The target is an FHA domain-containing protein from an unclassified Streptomyces, possibly just one domain of it. The binding site is mostly loop, with a little strand and helix, and offers both arginines and a proline-rich surface.

Target sequence: MSQRDGRDERDGGDERDGWDGWDDEWDEPFPDDEGPAEAPDEAAPAEEPPAAVPAAAPCWNCDHPVPGGVTPCPICTSPRVHLVLTLDAPRLRAVAGPGRPLRLGRDPAWAPATAPGLTGAPGVSRRHATLTVDHDGTAWVADGTGTGSLNGTWINGRRVEPTEPRRLRDHDELGLGRRVRGTIRLHGQG

The binder is a nanobody, starting from this sequence: QVQLQESGGGLVQPGGSLRLSCAASGSISGIYNMGWYRQVPGKERELVATIADFGGTLFADSARGRFTISRGNAKNTVYLQMNNLKPEDTAVYYCWSESEGSGNPPTWGQGTQVTVSS

Predicted structure:
């Protein structure tokens, strides 16, 4: 179901006839292999653990003890279910959680949390992509909105369609345009 | 639905200090990121500091070591302590916040002027 992604943008800055990075000399495609993800309907349910409330555990962010099943943390408000994005170059670590989307782009007005870390990033649009996490732990990436980002958003080497959000899985590789890469980690689905 | 009110700007000599405050009101229970940008006329806004519910604080290189950012007890106020101010810190300082909700844009305050001059 489900929307896979919408998108929004175009980068600002240095446009010349349509490609933000048209002087981008590196043009090698990602390896294209992720064959169609089978939809991951849920992996075959392995032995379901009992559907009990999770045990109490320290908050992953502040270490305050949190009763099982409680989210977000009553002290630091960090969500149990969350997504961590780590980009390699430029180096950036950012977190998304249910109701707390992560906007990726160079436009501070649209993405104030990540724009500073993406300043100068080659081929990244001003409003490039949005990562979201549903309360059940399903995560998605949306490429821009409407017409998408100029250089595309890529998961495991495959381009995210501008109008269809793509489901993310733990350890997916994210590409913002042709040159910026990172890794997705999903936590708290337990 | 969140409103932000900055205060604490003013005129200060080089080497001096200022403390900026930003108070949030309205639907504040969902705020999860707050921070400060600054803008010199004719230029785009640039980061000064961010404080997040998770992920801690982030500073621009020009601010690191001289500025600190903190939240108040109720987490609806953010403070920027600016020490050892330099003329190049002269700018309008804007508070911003992000709140829970798909599609919600960041909220920005009206700005407070900081002027560092002899």

Residues are numbered sequentially along each chain, not by an antibody scheme. All structures and effects on binding here are computed predictions, not measurements. Each variant is made from the working design, the best so far, and compared with it.

## Variant 1

In the binder's CDR3, E100 lies against target G99 and R100, forming a salt bridge with the arginine, while P106 rests on target W110 and P112. Would E100Y+P106K be expected to raise or lower binding?

Result: Lower it, most likely, and by a lot. The variant has no reliable pose. Tyrosine cannot keep the salt bridge, and lysine puts a flexible, charged chain where rings met. Either could be responsible.

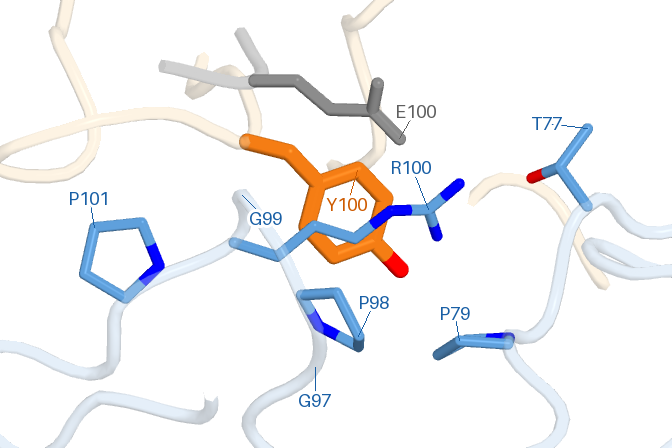
E100Y near target G99, R100 and P101, overlaid on the earlier pose, with the old side chain gray, the new one orange and target residues blue. In every panel, a dashed line is a polar contact in that particular model; the discussion ignores those that don't recur across predictions.

## Variant 2

Binder W96, in CDR3, packs against target P112 and A113. If W96Y were made, would predicted binding suffer?

Result: Yes, severely, and the binder can no longer be placed with confidence. Proline packs well against aromatic faces, and tyrosine's smaller ring probably cannot replace tryptophan's broad one.

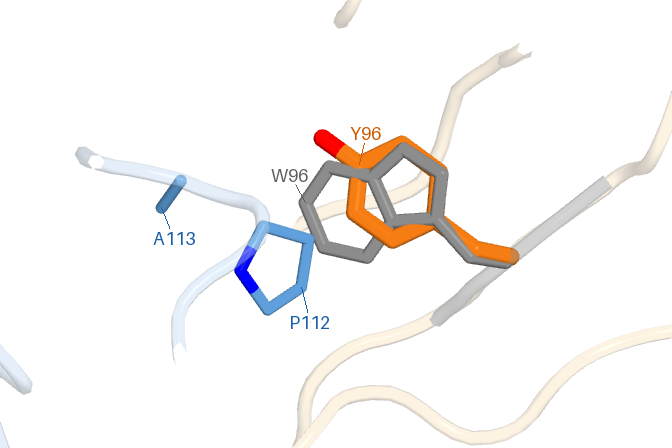
W96Y beside target P112 and A113, overlaid on the earlier pose.

## Variant 3

Binder G30, in CDR1, has no lasting target contact. F54, in CDR2, packs against target W60, N61, S78, P79, V95 and R100. True or false: G30S+F54G would be predicted to outperform the working design.

Result: True, and it becomes the working design. S30 stays off the target, and G54 only grazes target N61 and C62. Binder D53 gains a hydrogen bond to N61, while Y32 loses its hydrogen bond to the target P101 backbone and W96 loses touch with A113. Removing the ring may let CDR2 settle more comfortably, though neither mutation is tested alone.

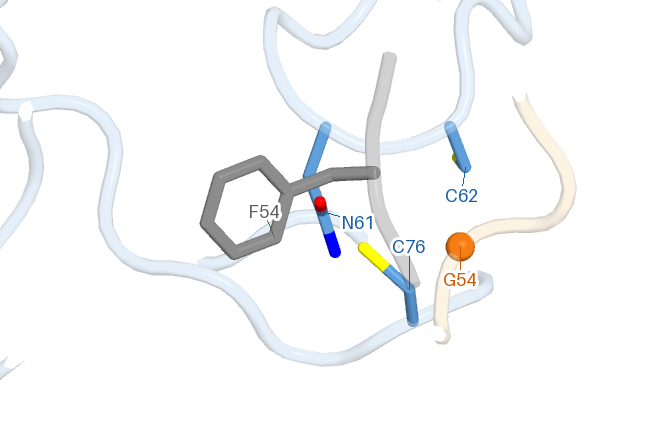
F54G near target N61, C62 and C76, with the old binder overlaid on the new pose.

## Variant 4

In CDR2, binder D53 hydrogen-bonds to target N61 and forms a salt bridge with target R100, while G54 grazes N61 and C62. Is D53R+G54L predicted to be the better binder?

Result: No, it is predicted to be far worse, with no dependable pose. The new arginine would face the like charge of R100, a plausible cause, although leucine's bulk may also contribute.

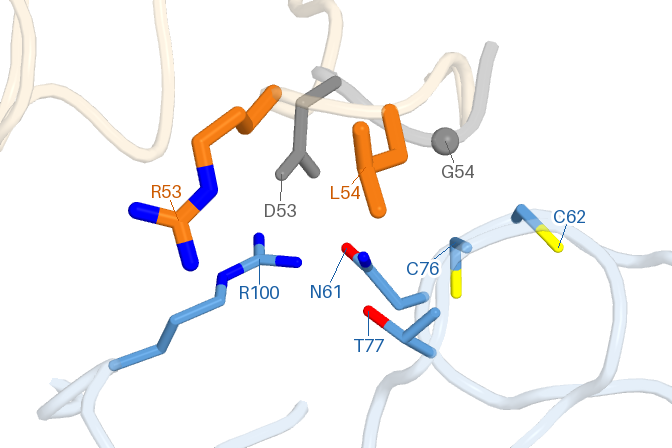
D53R+G54L near target N61, C62, C76, T77 and R100.

## Variant 5

In CDR3, binder W96 now packs against target P112, and G101 makes a backbone-to-backbone hydrogen bond with target G99. How is predicted binding affected by W96F+G101E?

Result: Very negatively, and the docking becomes uncertain. Phenylalanine shrinks the ring, as tyrosine did, and glutamate may hinder the close backbone approach that glycine allows. The two effects cannot be separated.

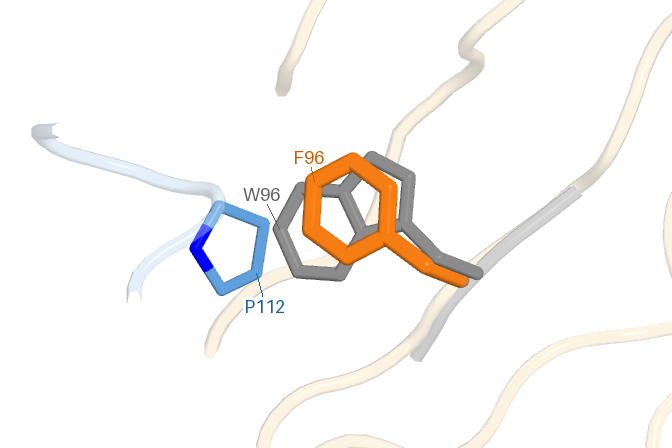
W96F beside target P112.

## Variant 6

Binder E98, in CDR3, only brushes target P112 and A113. Would E98D be expected to raise or lower binding?

Result: Lower it sharply, most likely, with no trustworthy pose emerging. Such light contacts do not explain the loss. Since the charge is unchanged, glutamate's extra length may help support the shape of CDR3.

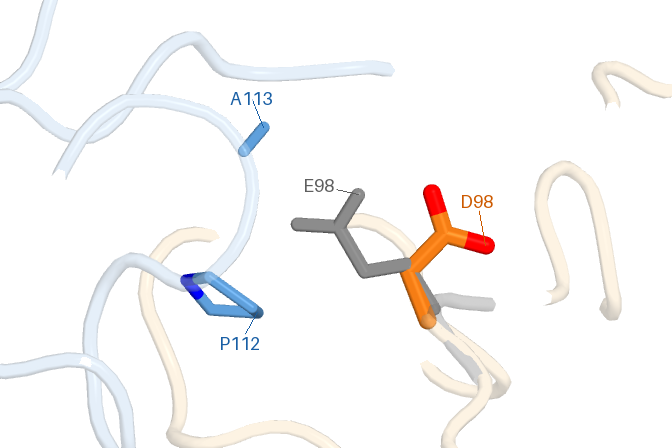
E98D near target P112 and A113, overlaid on the earlier pose.

## Variant 7

Neither binder I28, in CDR1, nor G56, in CDR2, keeps a contact with the target. If I28T+G56A were made, would predicted binding suffer?

Result: No, it would actually improve, and both mutations join the working design. Neither new residue engages the target, so contacts do not account for the gain. An indirect effect on loop shape is possible, from either mutation.

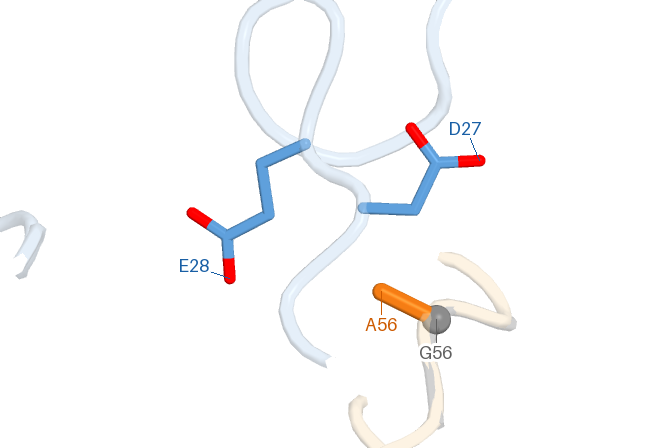
G56A with target D27 and E28, the old binder overlaid on the new pose.

## Variant 8

Binder G54 lightly touches target N61 and C62, as E98 does target P112 and A113. True or false: G54H+E98Y would be predicted to outperform the working design.

Result: False, it would fall far short, and its placement is unresolved. Histidine returns a ring to position 54, and tyrosine replaces a glutamate already sensitive to shortening. Either may unsettle its loop.

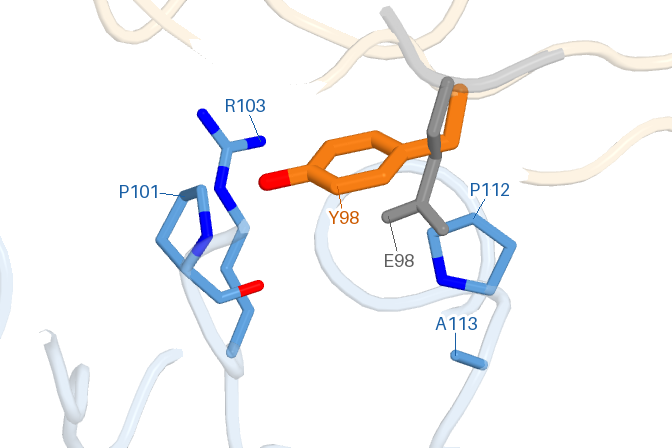
E98Y near target P101, R103, P112 and A113, overlaid on the earlier pose.

## Variant 9

Binder S102, in CDR3, makes no consistent target contact. Is S102R predicted to be the better binder?

Result: No, it is predicted to be comparable, and is not kept. The pose shifts, but the arginine finds no steady partner. It probably points into solvent, where size and charge matter little.

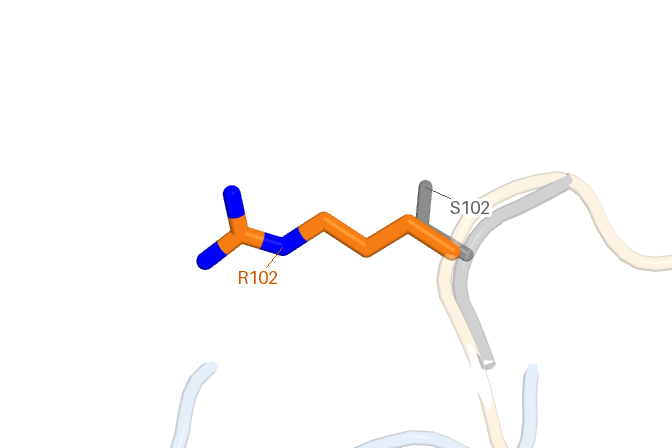
S102R, with no target residue near enough to draw.

## Variant 10

Binder A52, in CDR2, just reaches target N61. How is predicted binding affected by A52G?

Result: Positively, and the mutation enters the working design. The pose shifts, and G52 has no stable target contact. No new interaction explains the gain, but losing the methyl group may give the loop carrying D53 more freedom to settle.

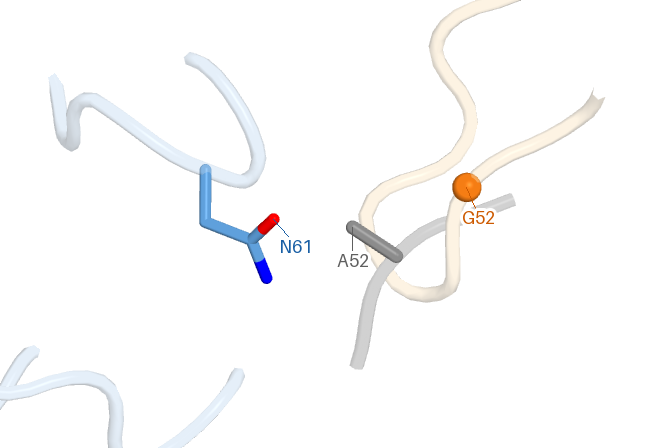
A52G beside target N61.

## Variant 11

Binder T57, in CDR2, and S102, in CDR3, both lack persistent target contacts. Would T57I+S102R be expected to raise or lower binding?

Result: Neither; it would likely stay about the same, so the working design stands. Both new side chains remain unengaged. The pose moves and binder N104 loses its backbone hydrogen bond to target R103, which suggests that this bond is dispensable or its loss is offset.

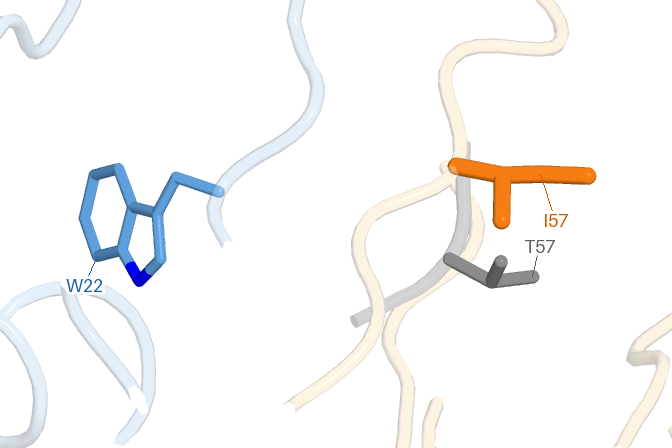
T57I with target W22.

## Variant 12

Binder D53 holds target N61 by a hydrogen bond and target R100 by a salt bridge. If D53G were made, would predicted binding suffer?

Result: Yes, greatly. G53 merely skims N61, the pose shifts, and binder E100 stops packing against target G99. This single mutation suggests that the aspartate anchors CDR2, in keeping with the earlier loss when D53R was included.

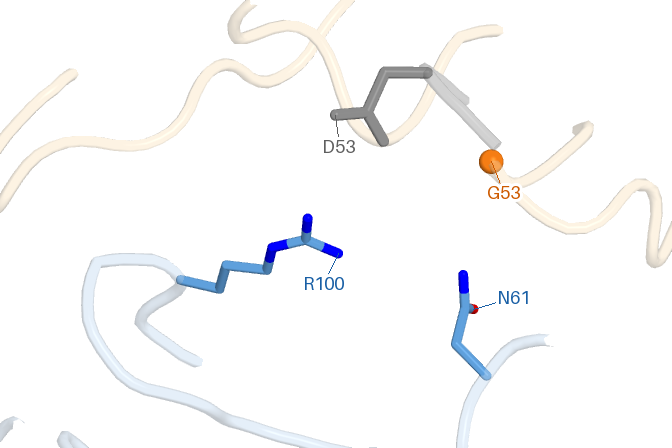
D53G beside target N61 and R100.

## Variant 13

Binder E100 packs against target G99 and R100 and pairs with that arginine's charge. True or false: E100D would be predicted to outperform the working design.

Result: False, it would badly underperform, with no convincing pose. Aspartate keeps the charge but is one methylene shorter. Glutamate's reach is probably needed to combine packing with the salt bridge, a combination tyrosine could not offer either.

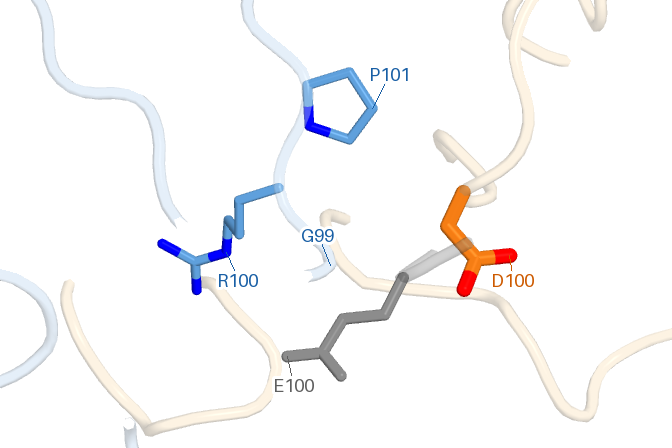
E100D near target G99, R100 and P101.

## Variant 14

In CDR3, binder S99 makes glancing contact with target G99, while S102 stays clear of the target. Is S99A+S102R predicted to be the better binder?

Result: No, the two designs are predicted to be similar, and neither mutation is kept. The pose shifts, A99 still brushes G99, and R102 again has no partner. The hydroxyl of S99 seems to add little.

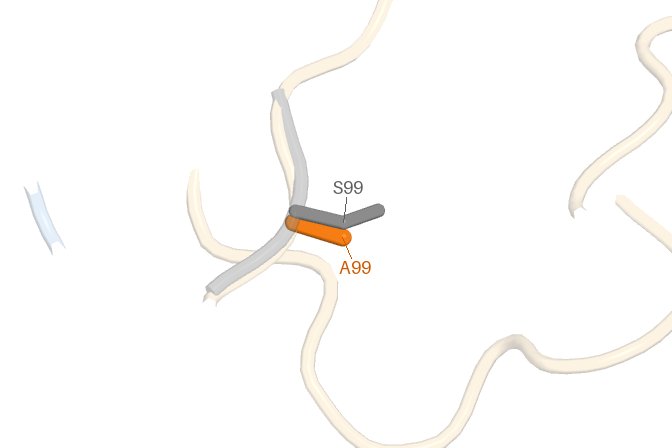
S99A, with no target residue in drawing range.

## Variant 15

In CDR3, binder G101 hydrogen-bonds to target G99, backbone to backbone, and G103 grazes target R103. How is predicted binding affected by G101N+G103S?

Result: Very negatively, leaving the pose in doubt. Glycines permit tight turns and close approaches, which added side chains may obstruct. Both variants that replace G101 fare badly, but each carries another mutation, so its role remains an inference.

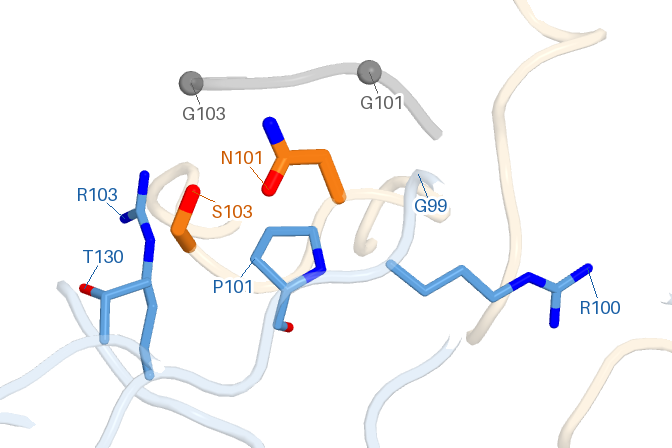
G101N+G103S near target G99, R100, P101, R103 and T130, overlaid on the earlier pose.

## The final design

The best design overall is variant 10, which carries I28T+G30S+A52G+F54G+G56A. It is predicted to bind far better than the starting design, with a confidently modelled interface.

Final sequence: QVQLQESGGGLVQPGGSLRLSCAASGSTSSIYNMGWYRQVPGKERELVATIGDGGATLFADSARGRFTISRGNAKNTVYLQMNNLKPEDTAVYYCWSESEGSGNPPTWGQGTQVTVSS

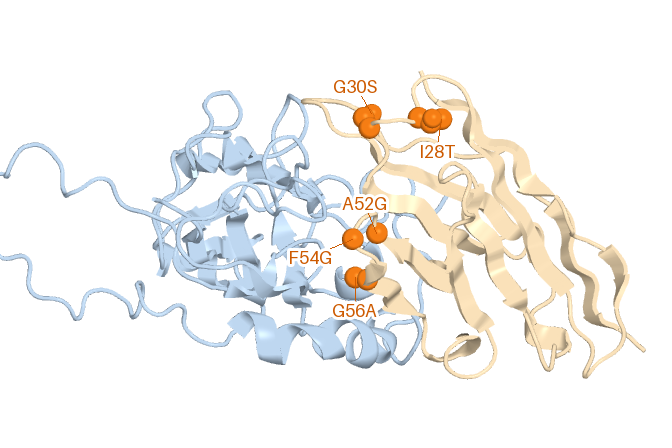
The final complex, with the target pale blue, the binder pale orange and side chains that differ from the start as orange spheres.

## What this target wants

The predictions favor two acidic side chains around target R100: aspartate at binder position 53, which also hydrogen-bonds to target N61, and full-length glutamate at 100. Binder Y32 packs against the same arginine.

They also favor rings around target P112, with tryptophan at binder position 96 alongside Y37, P106 and W108. The framework contributes further, though these positions were never varied: Y37 and W108 hydrogen-bond to the target backbone, L47 packs against target P116, and E44 forms a salt bridge with target R126 despite lying near the like-charged D107.

In the binder's loops, the predictions favor glycine at 52, glutamate at 98 and, less certainly, glycine at 54, 101 and 103. Positions 57, 99 and 102 tolerate the substitutions tried. They argue against removing or reversing the charge at 53, shortening the glutamates at 98 or 100, and shrinking the ring at 96.